# A minibinder for phosphopantetheine adenylyltransferase

A helical tyrosine stands out on this surface of phosphopantetheine adenylyltransferase from Neisseria meningitidis serogroup B, with side chains from both contacting ridges of the starting minibinder gathered around it. All structures and outcomes here are computed predictions, untested by experiment.

Target: MLPNTPRRAVYAGSFDPPTLGHLWMIRQAQSMFDELIVAIGINPDKRSTYTVAERQDMLCDITKMFPNVRTDVFENRFLVHYAREVDAGFIVRGIRSASDYEYERSMRHINSDLAPEISTVFLMPPREIAEVSSTMVKGLVGPEGWTETIHRYVPQAVYEKILAEHQHEN

Starting binder: GKEEELLRKIKELERDSSEKTIRKVLKEMDRDDLILFGLLVMKNVKDEKLKRKFSMYINFFVNYQ

Predicted starting complex, target first:
Amino acid sequence: MLPNTPRRAVYAGSFDPPTLGHLWMIRQAQSMFDELIVAIGINPDKRSTYTVAERQDMLCDITKMFPNVRTDVFENRFLVHYAREVDAGFIVRGIRSASDYEYERSMRHINSDLAPEISTVFLMPPREIAEVSSTMVKGLVGPEGWTETIHRYVPQAVYEKILAEHQHEN
Amino acid sequence: GKEEELLRKIKELERDSSEKTIRKVLKEMDRDDLILFGLLVMKNVKDEKLKRKFSMYINFFVNYQ
Repeated sequence: MLPNTPRRAVYAGSFDPPTLGHLWMIRQAQSMFDELIVAIGINPDKRSTYTVAERQDMLCDITKMFPNVRTDVFENRFLVHYAREVDAGFIVRGIRSASDYEYERSMRHINSDLAPEISTVFLMPPREIAEVSSTMVKGLVGPEGWTETIHRYVPQAVYEKILAEHQHEN
Repeated sequence: GKEEELLRKIKELERDSSEKTIRKVLKEMDRDDLILFGLLVMKNVKDEKLKRKFSMYINFFVNYQ
């Protein structure tokens, strides 16, 4: 009989900003694993709209009701190497489309070679949520009526922070 | 179109596979382009070590959009 080890999973992304799609993934994953790390992965080659501190505050606010969830930040590392460093046996990823599936299937061999002890679990969000992305949210900010529009796609705590960031400049 | 543009970028990376050049090429791509690029790399790159290297960096960019 194998020793009982807590099942720890990593869910990583830019979360710039976190969306209802991200929250759906977090709710599902935290119910499946003993521990879930929601980790901001920083790619130094990409500019973000929100600072790391802002994104971590948003994630903390939307995950504080889940006692088995914590947030983390890591920079310029491959996801499987980060997951190994935090002793996570699982990586959780979303599949939003047929192209996502084909991509992930093609990449499976590469990921397995790098960290054969880490399993990737794929979740398929409902269609309504699968189409929500940070890029879509950022693209909706600005046109008249945008505040009502984005409210449908982000958690309340995220919405409030976006409004605070985009108050009129005087 | 887009596929031809991405195939040209594969040839660029095969000529200079340094981390710096890989990052320079990939940073201009949005998520949909990265996904397609990953599929094209898997289909078209014959050198297994290069295929693995390109795929690792493509995954890096896909994972932290």

That tyrosine is the target's Tyr103, met by binder helices 3 and 4. Helix 4 also lies against the target's Phe78 loop, while helix 2 faces the target's Asp45. Each variant is built on and compared with the incumbent, the best design so far.

## R31W and I35M

With R31W and I35M in helix 3, the modelled interaction gets much weaker. Tryptophan still touches the target's Arg96 but cannot keep arginine's salt bridge to Asp100. Methionine holds the target's Tyr103 and loses Ser99. Either loss could contribute.

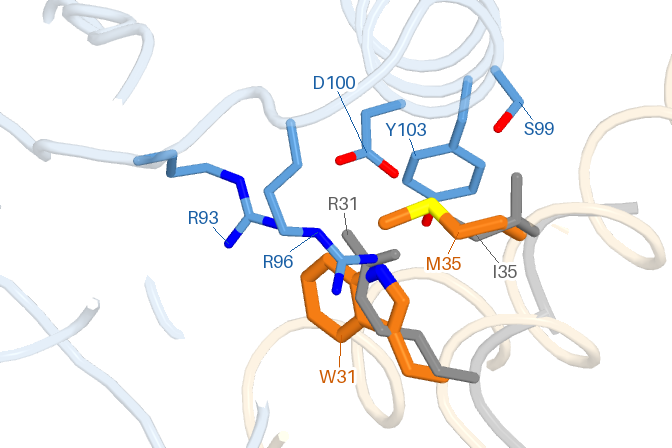
R31W and I35M near the target's Arg96, Asp100 and Tyr103, with old side chains gray, new ones orange and target residues blue. Dashes in these pictures mark polar contacts in a single prediction; the description keeps to bonds found in a majority of the models.

## R52A, I58L and F61G

Replacing three helix 4 residues through R52A, I58L and F61G is expected to reduce affinity sharply. The model cannot place this binder reliably, so its contacts are unknown. Glycine removes a ring that lay against the target's Asn43, Asp45 and Lys46, and may also destabilize the helix.

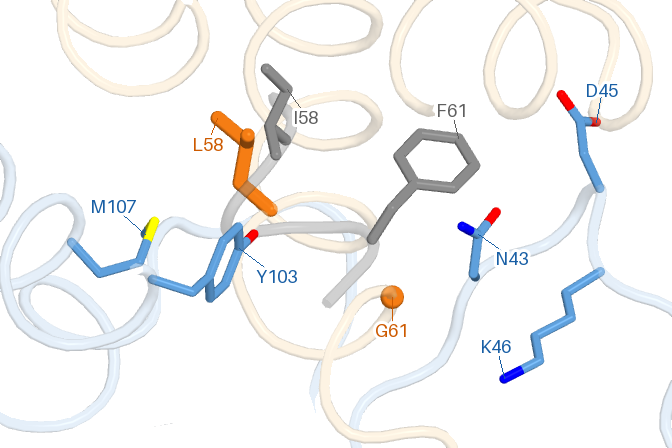
I58L and F61G with the target's Asn43, Asp45, Lys46 and Tyr103.

## I35V, R52V and F60M

The combination I35V, R52V and F60M weakens the modelled interaction. Val35 keeps its partners, and position 52 remains marginal. Met60 retains the target's Asn76 and Phe78 but not Asn43 or Arg77, suggesting that a broad ring covers these loops better.

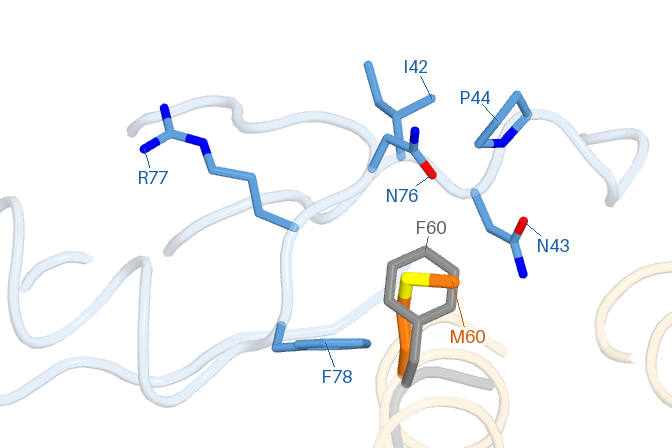
F60M beside the target's Asn43, Asn76, Arg77 and Phe78.

## L39I and N63D

Together, L39I and N63D are expected to enhance affinity. Ile39 sits against the target's Glu102 and Tyr103, as leucine did. At the end of helix 4, Asp63 turns a hydrogen bond with the target's Arg93 into a salt bridge, the likelier source of the gain. This variant becomes the incumbent.

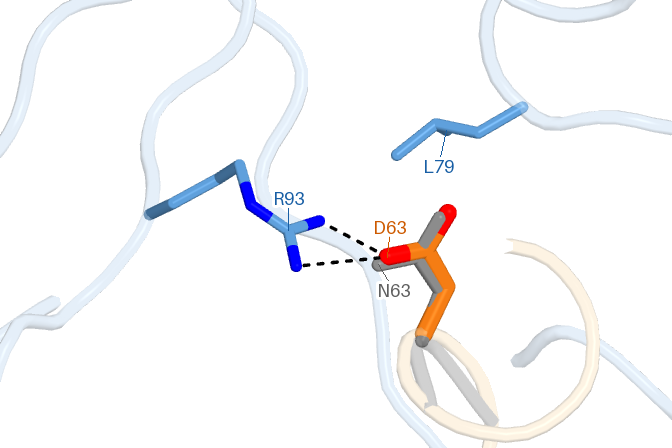
N63D with the target's Leu79 and Arg93.

## L50K, Y57W and Q65S

The modelled interaction gets stronger with L50K, Y57W and Q65S, and all three are carried forward. Position 50 has no lasting target contact either way, and terminal Ser65 only grazes the target's Ser14, where glutamine made a backbone hydrogen bond. Trp57 offers the target's Phe78 a larger ring, but the contacts do not clearly explain the gain.

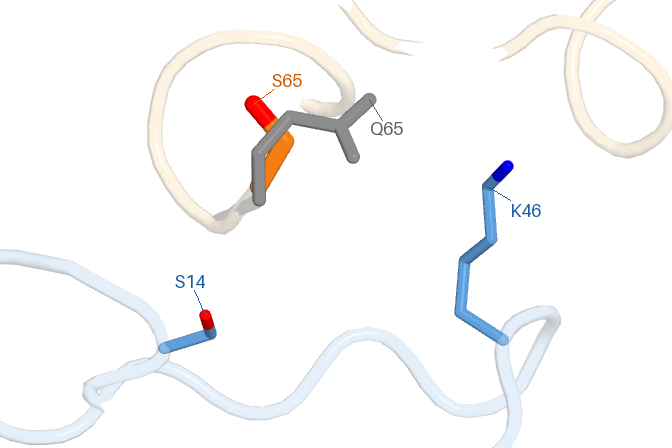
Q65S near the target's Ser14 and Lys46.

## K27Q and S55R

Introducing K27Q and S55R lowers predicted affinity. Gln27 keeps lysine's contacts but removes a positive charge beside the target's Asp45. Arg55 reaches beyond the target's Met107 to Ile110, while binder residue 59 loses its hydrogen bond to the target's Asn111. The extra bulk may unsettle helix 4.

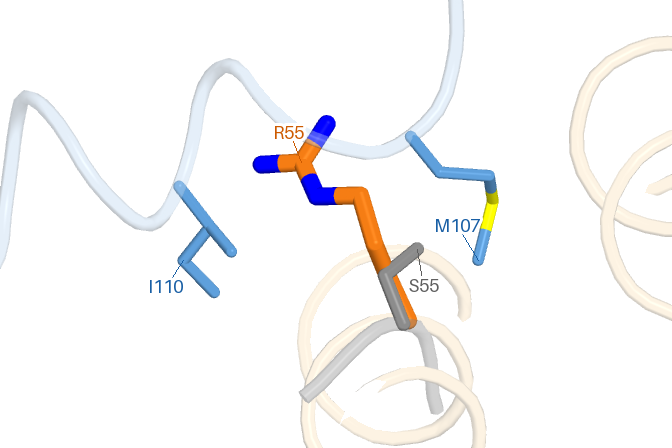
S55R with the target's Met107 and Ile110.

## R23Q, M42I and R52H

R23Q, M42I and R52H make the modelled interaction far weaker. Gln23 gives up arginine's salt bridge to the target's Asp45 and hydrogen bond to Asn76. Shorter, branched Ile42 scarcely reaches the target's Ser106 and Met107, while His52 still meets Ile110. Lost reach at 23 and 42 is a plausible cause.

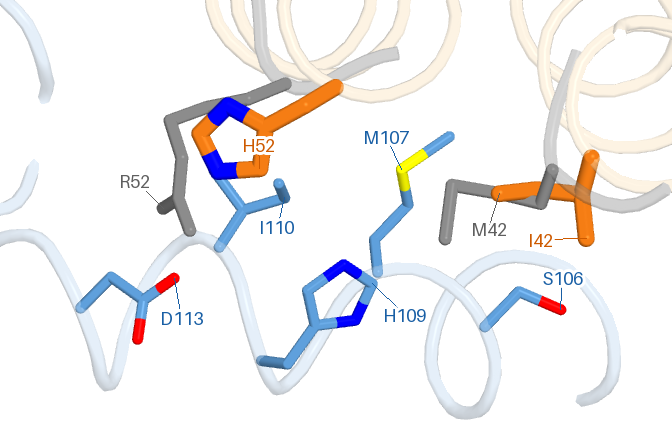
M42I and R52H beside the target's Ser106, Met107 and Ile110.

## S55L, I58Y and N59R

A large drop in affinity is predicted for S55L, I58Y and N59R. Leu55 adds contact with the target's Ile110, and Tyr58 stays on Tyr103. Arg59 forms a salt bridge with the target's Glu104, but loses Asn111 and approaches the like-charged Arg93. Binder Ile35 loses its packing, perhaps because these larger residues push helix 3 away.

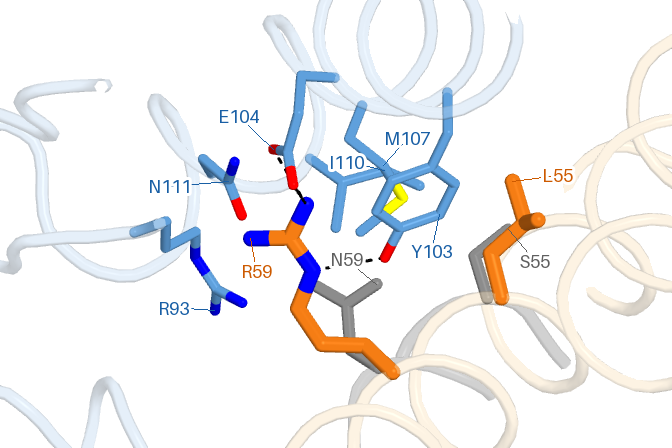
N59R and S55L among the target's Arg93, Tyr103, Glu104, Met107 and Ile110.

## K43Y and W57S

With K43Y and W57S, predicted affinity falls steeply. Tyr43 gains a hydrogen bond to the target's Glu102, which lysine only brushed. Ser57 no longer reaches the target's Phe78, and the lost aromatic packing may outweigh that bond.

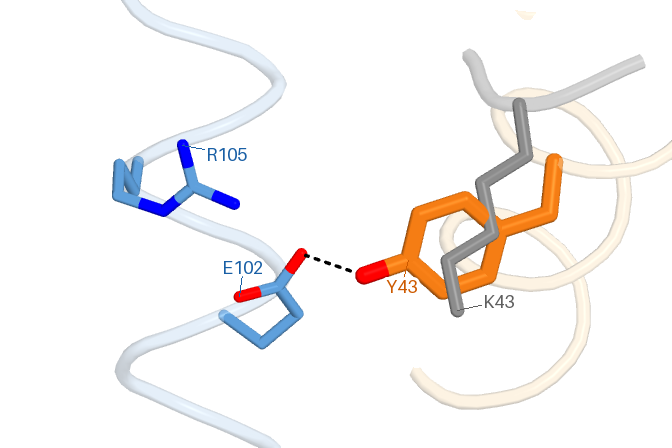
K43Y near the target's Glu102 and Arg105.

## K27D and M29F

The pair K27D and M29F greatly weakens the modelled interaction. Both positions keep their backbone hydrogen bonds to the target's Lys46. Asp27, however, stops packing against the target's Asp45, as does binder Arg23. Repulsion between the aspartates is a reasonable inference.

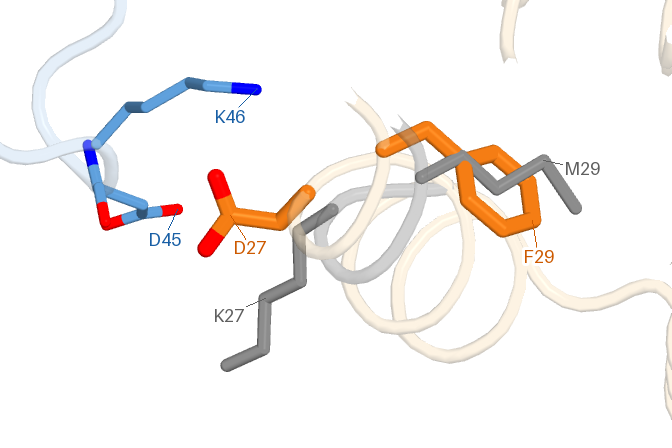
K27D and M29F with the target's Asp45 and Lys46.

## M56V and D63L

M56V with D63L is expected to reduce affinity. Val56 preserves contact with the target's Phe78 and Leu114. Leu63 touches the target's Leu79 and Arg93 but cannot form a salt bridge, probably leaving the arginine less well compensated.

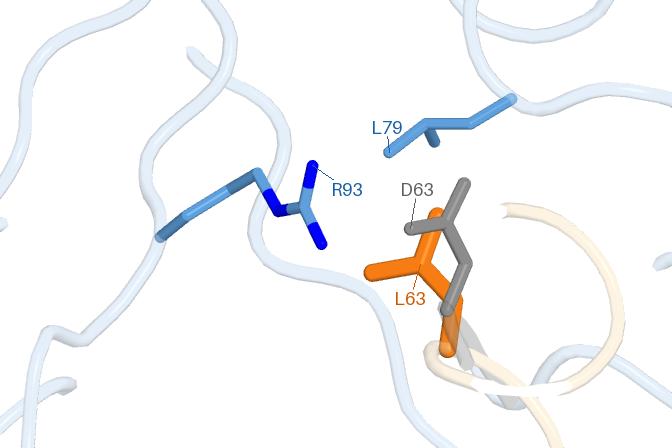
D63L beside the target's Leu79 and Arg93.

## G38L, I39V and N59L

The modelled interaction gets weaker after G38L, I39V and N59L. Leu38 adds packing on the target's Tyr103, Ser106 and Ile110, while Val39 loses Tyr103. Leu59 trades hydrogen bonds to the target's Tyr103 and Asn111 for contact with Met107 and Ile110. Binder Arg31 also loses its salt bridge, so the added nonpolar contact seems not to repay the polar losses.

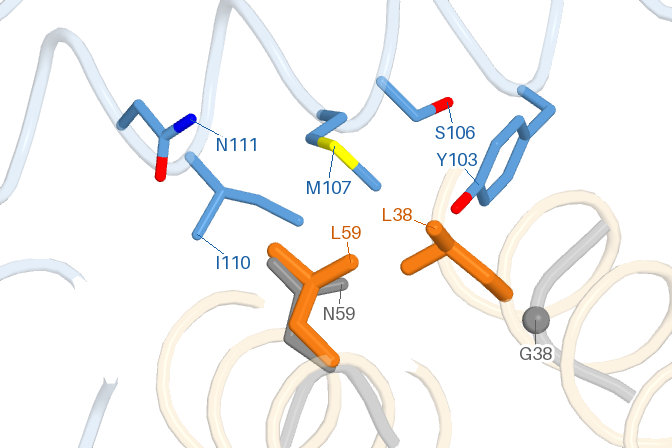
N59L and G38L with the target's Tyr103, Ser106, Met107, Ile110 and Asn111.

## K43M, F60E and D63E

Combining K43M, F60E and D63E is expected to reduce affinity greatly. Met43 makes no lasting contact, and Glu63 keeps the salt bridge to the target's Arg93. Glu60 retains only the target's Phe78 among the ring's former partners, making it the leading suspect.

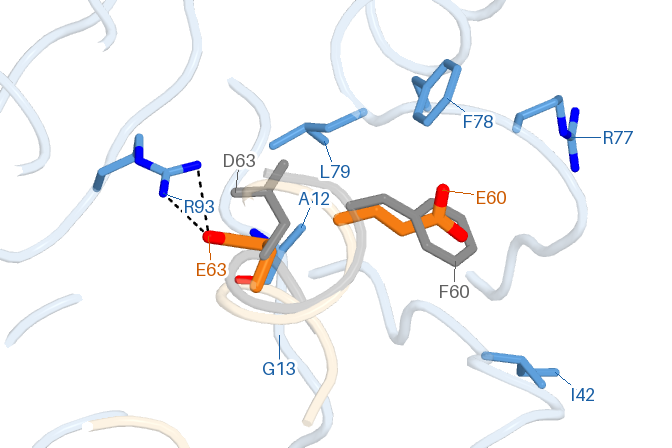
D63E and F60E near the target's Arg77, Phe78, Leu79 and Arg93.

## L26M, G38S and S55I

A much weaker modelled interaction follows L26M, G38S and S55I. Position 26 remains peripheral, and Ser38 now meets the target's Tyr103. Ile55 contacts the target's Ile110 instead of Met107, while binder Ile39 and Met42 lose the target's Tyr103 and Met107, respectively. Enlarging the small residues may disturb how the helices sit.

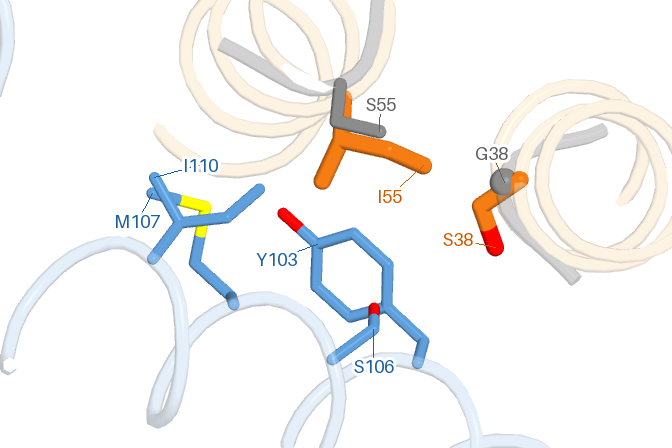
S55I and G38S with the target's Tyr103, Met107 and Ile110.

## R23N, R52P and N59A

Predicted affinity is far lower with R23N, R52P and N59A. Asn23 loses the salt bridge to the target's Asp45, and Ala59 cannot hydrogen-bond to Tyr103 or Asn111. Pro52 leaves the target's Ile110 and may distort helix 4. Their individual costs cannot be separated.

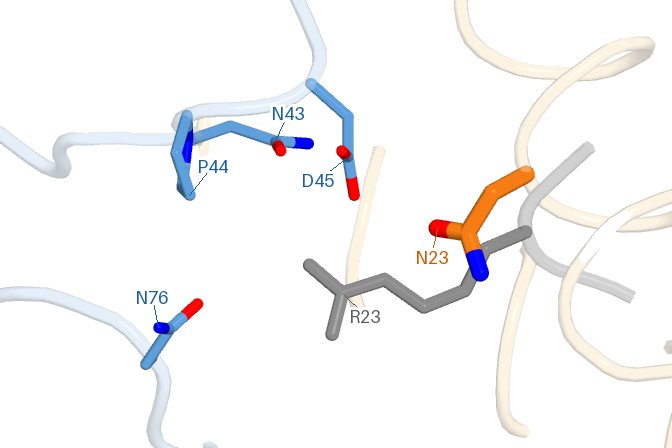
R23N near the target's Asp45 and Asn76.

## M56L, F60N and D63N

M56L, F60N and D63N weaken the modelled interaction. Leu56 adds the target's Ile110 to its contacts, but Asn60 keeps only Phe78. Asn63 gains a backbone bond to the target's Ser14 while reverting to a neutral hydrogen bond with Arg93. The result again fits a preference for a ring at 60 and an acid at 63.

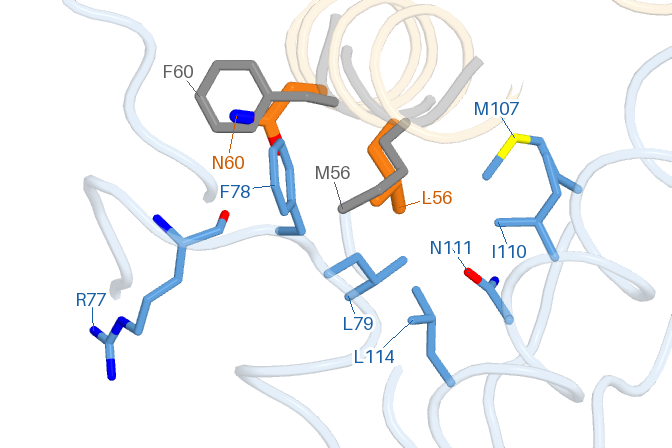
F60N and M56L beside the target's Arg77, Phe78, Ile110 and Leu114.

## N59Q and Y64F

N59Q and Y64F are expected to enhance affinity, and both are kept. Gln59 loses the hydrogen bond to the target's Tyr103, retains the one to Asn111 and adds packing on Met107. In the binder's tail, Phe64 gives up tyrosine's hydrogen bonding to the target backbone. It still meets the target's Gly41, Phe74 and Leu79, adds Ala12 and Gly13, and bonds through its backbone to Asn43. The ring may fit this largely nonpolar pocket better without a hydroxyl, though neither replacement is isolated.

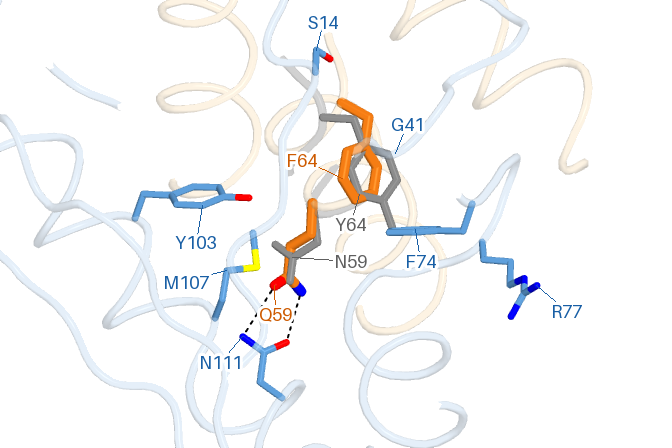
Y64F and N59Q with the target's Gly41, Phe74, Tyr103, Met107 and Asn111.

## The resulting design

The best design carries L39I, L50K, Y57W, N59Q, N63D, Y64F and Q65S. Its modelled interaction is far stronger than the starting binder's, and its interface is predicted with confidence.

Final binder: GKEEELLRKIKELERDSSEKTIRKVLKEMDRDDLILFGILVMKNVKDEKKKRKFSMWIQFFVDFS

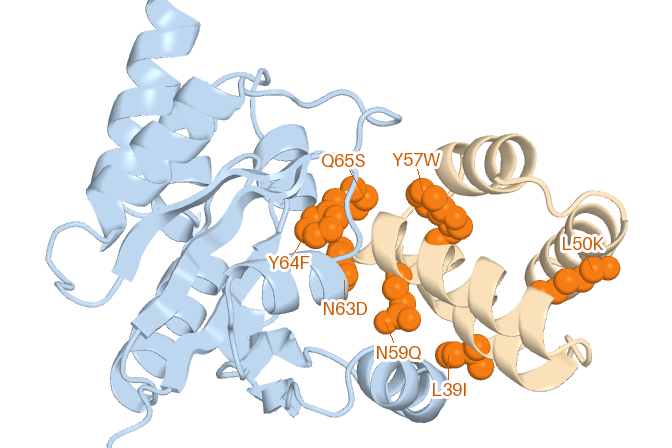
The final complex, with the target pale blue, the binder pale orange and side chains that differ from the start shown as orange spheres.

## What the target wants

Because replacements came in groups, these preferences are inferences. The predictions favor aromatic binder residues along the target's loops: Trp57 and Phe60 against Phe78, Phe61 by Asn43 and Lys46, and Phe64 in the pocket near Phe74.

They also favor complementary charges, with binder Arg23 and Lys27 facing the target's Asp45, binder Arg31 facing Asp100, and binder Asp63 facing Arg93. Binder position 59 suits an amide that reaches the target's Asn111. Nonpolar binder residues at 35, 39, 42 and 56 cover the target's helical surface from Tyr103 to Leu114.

The predictions disfavor enlarging binder Gly38 or Ser55, removing the rings at 57, 60 or 61, placing an acid at 27 or arginine at 59, and neutralizing 23, 31 or 63.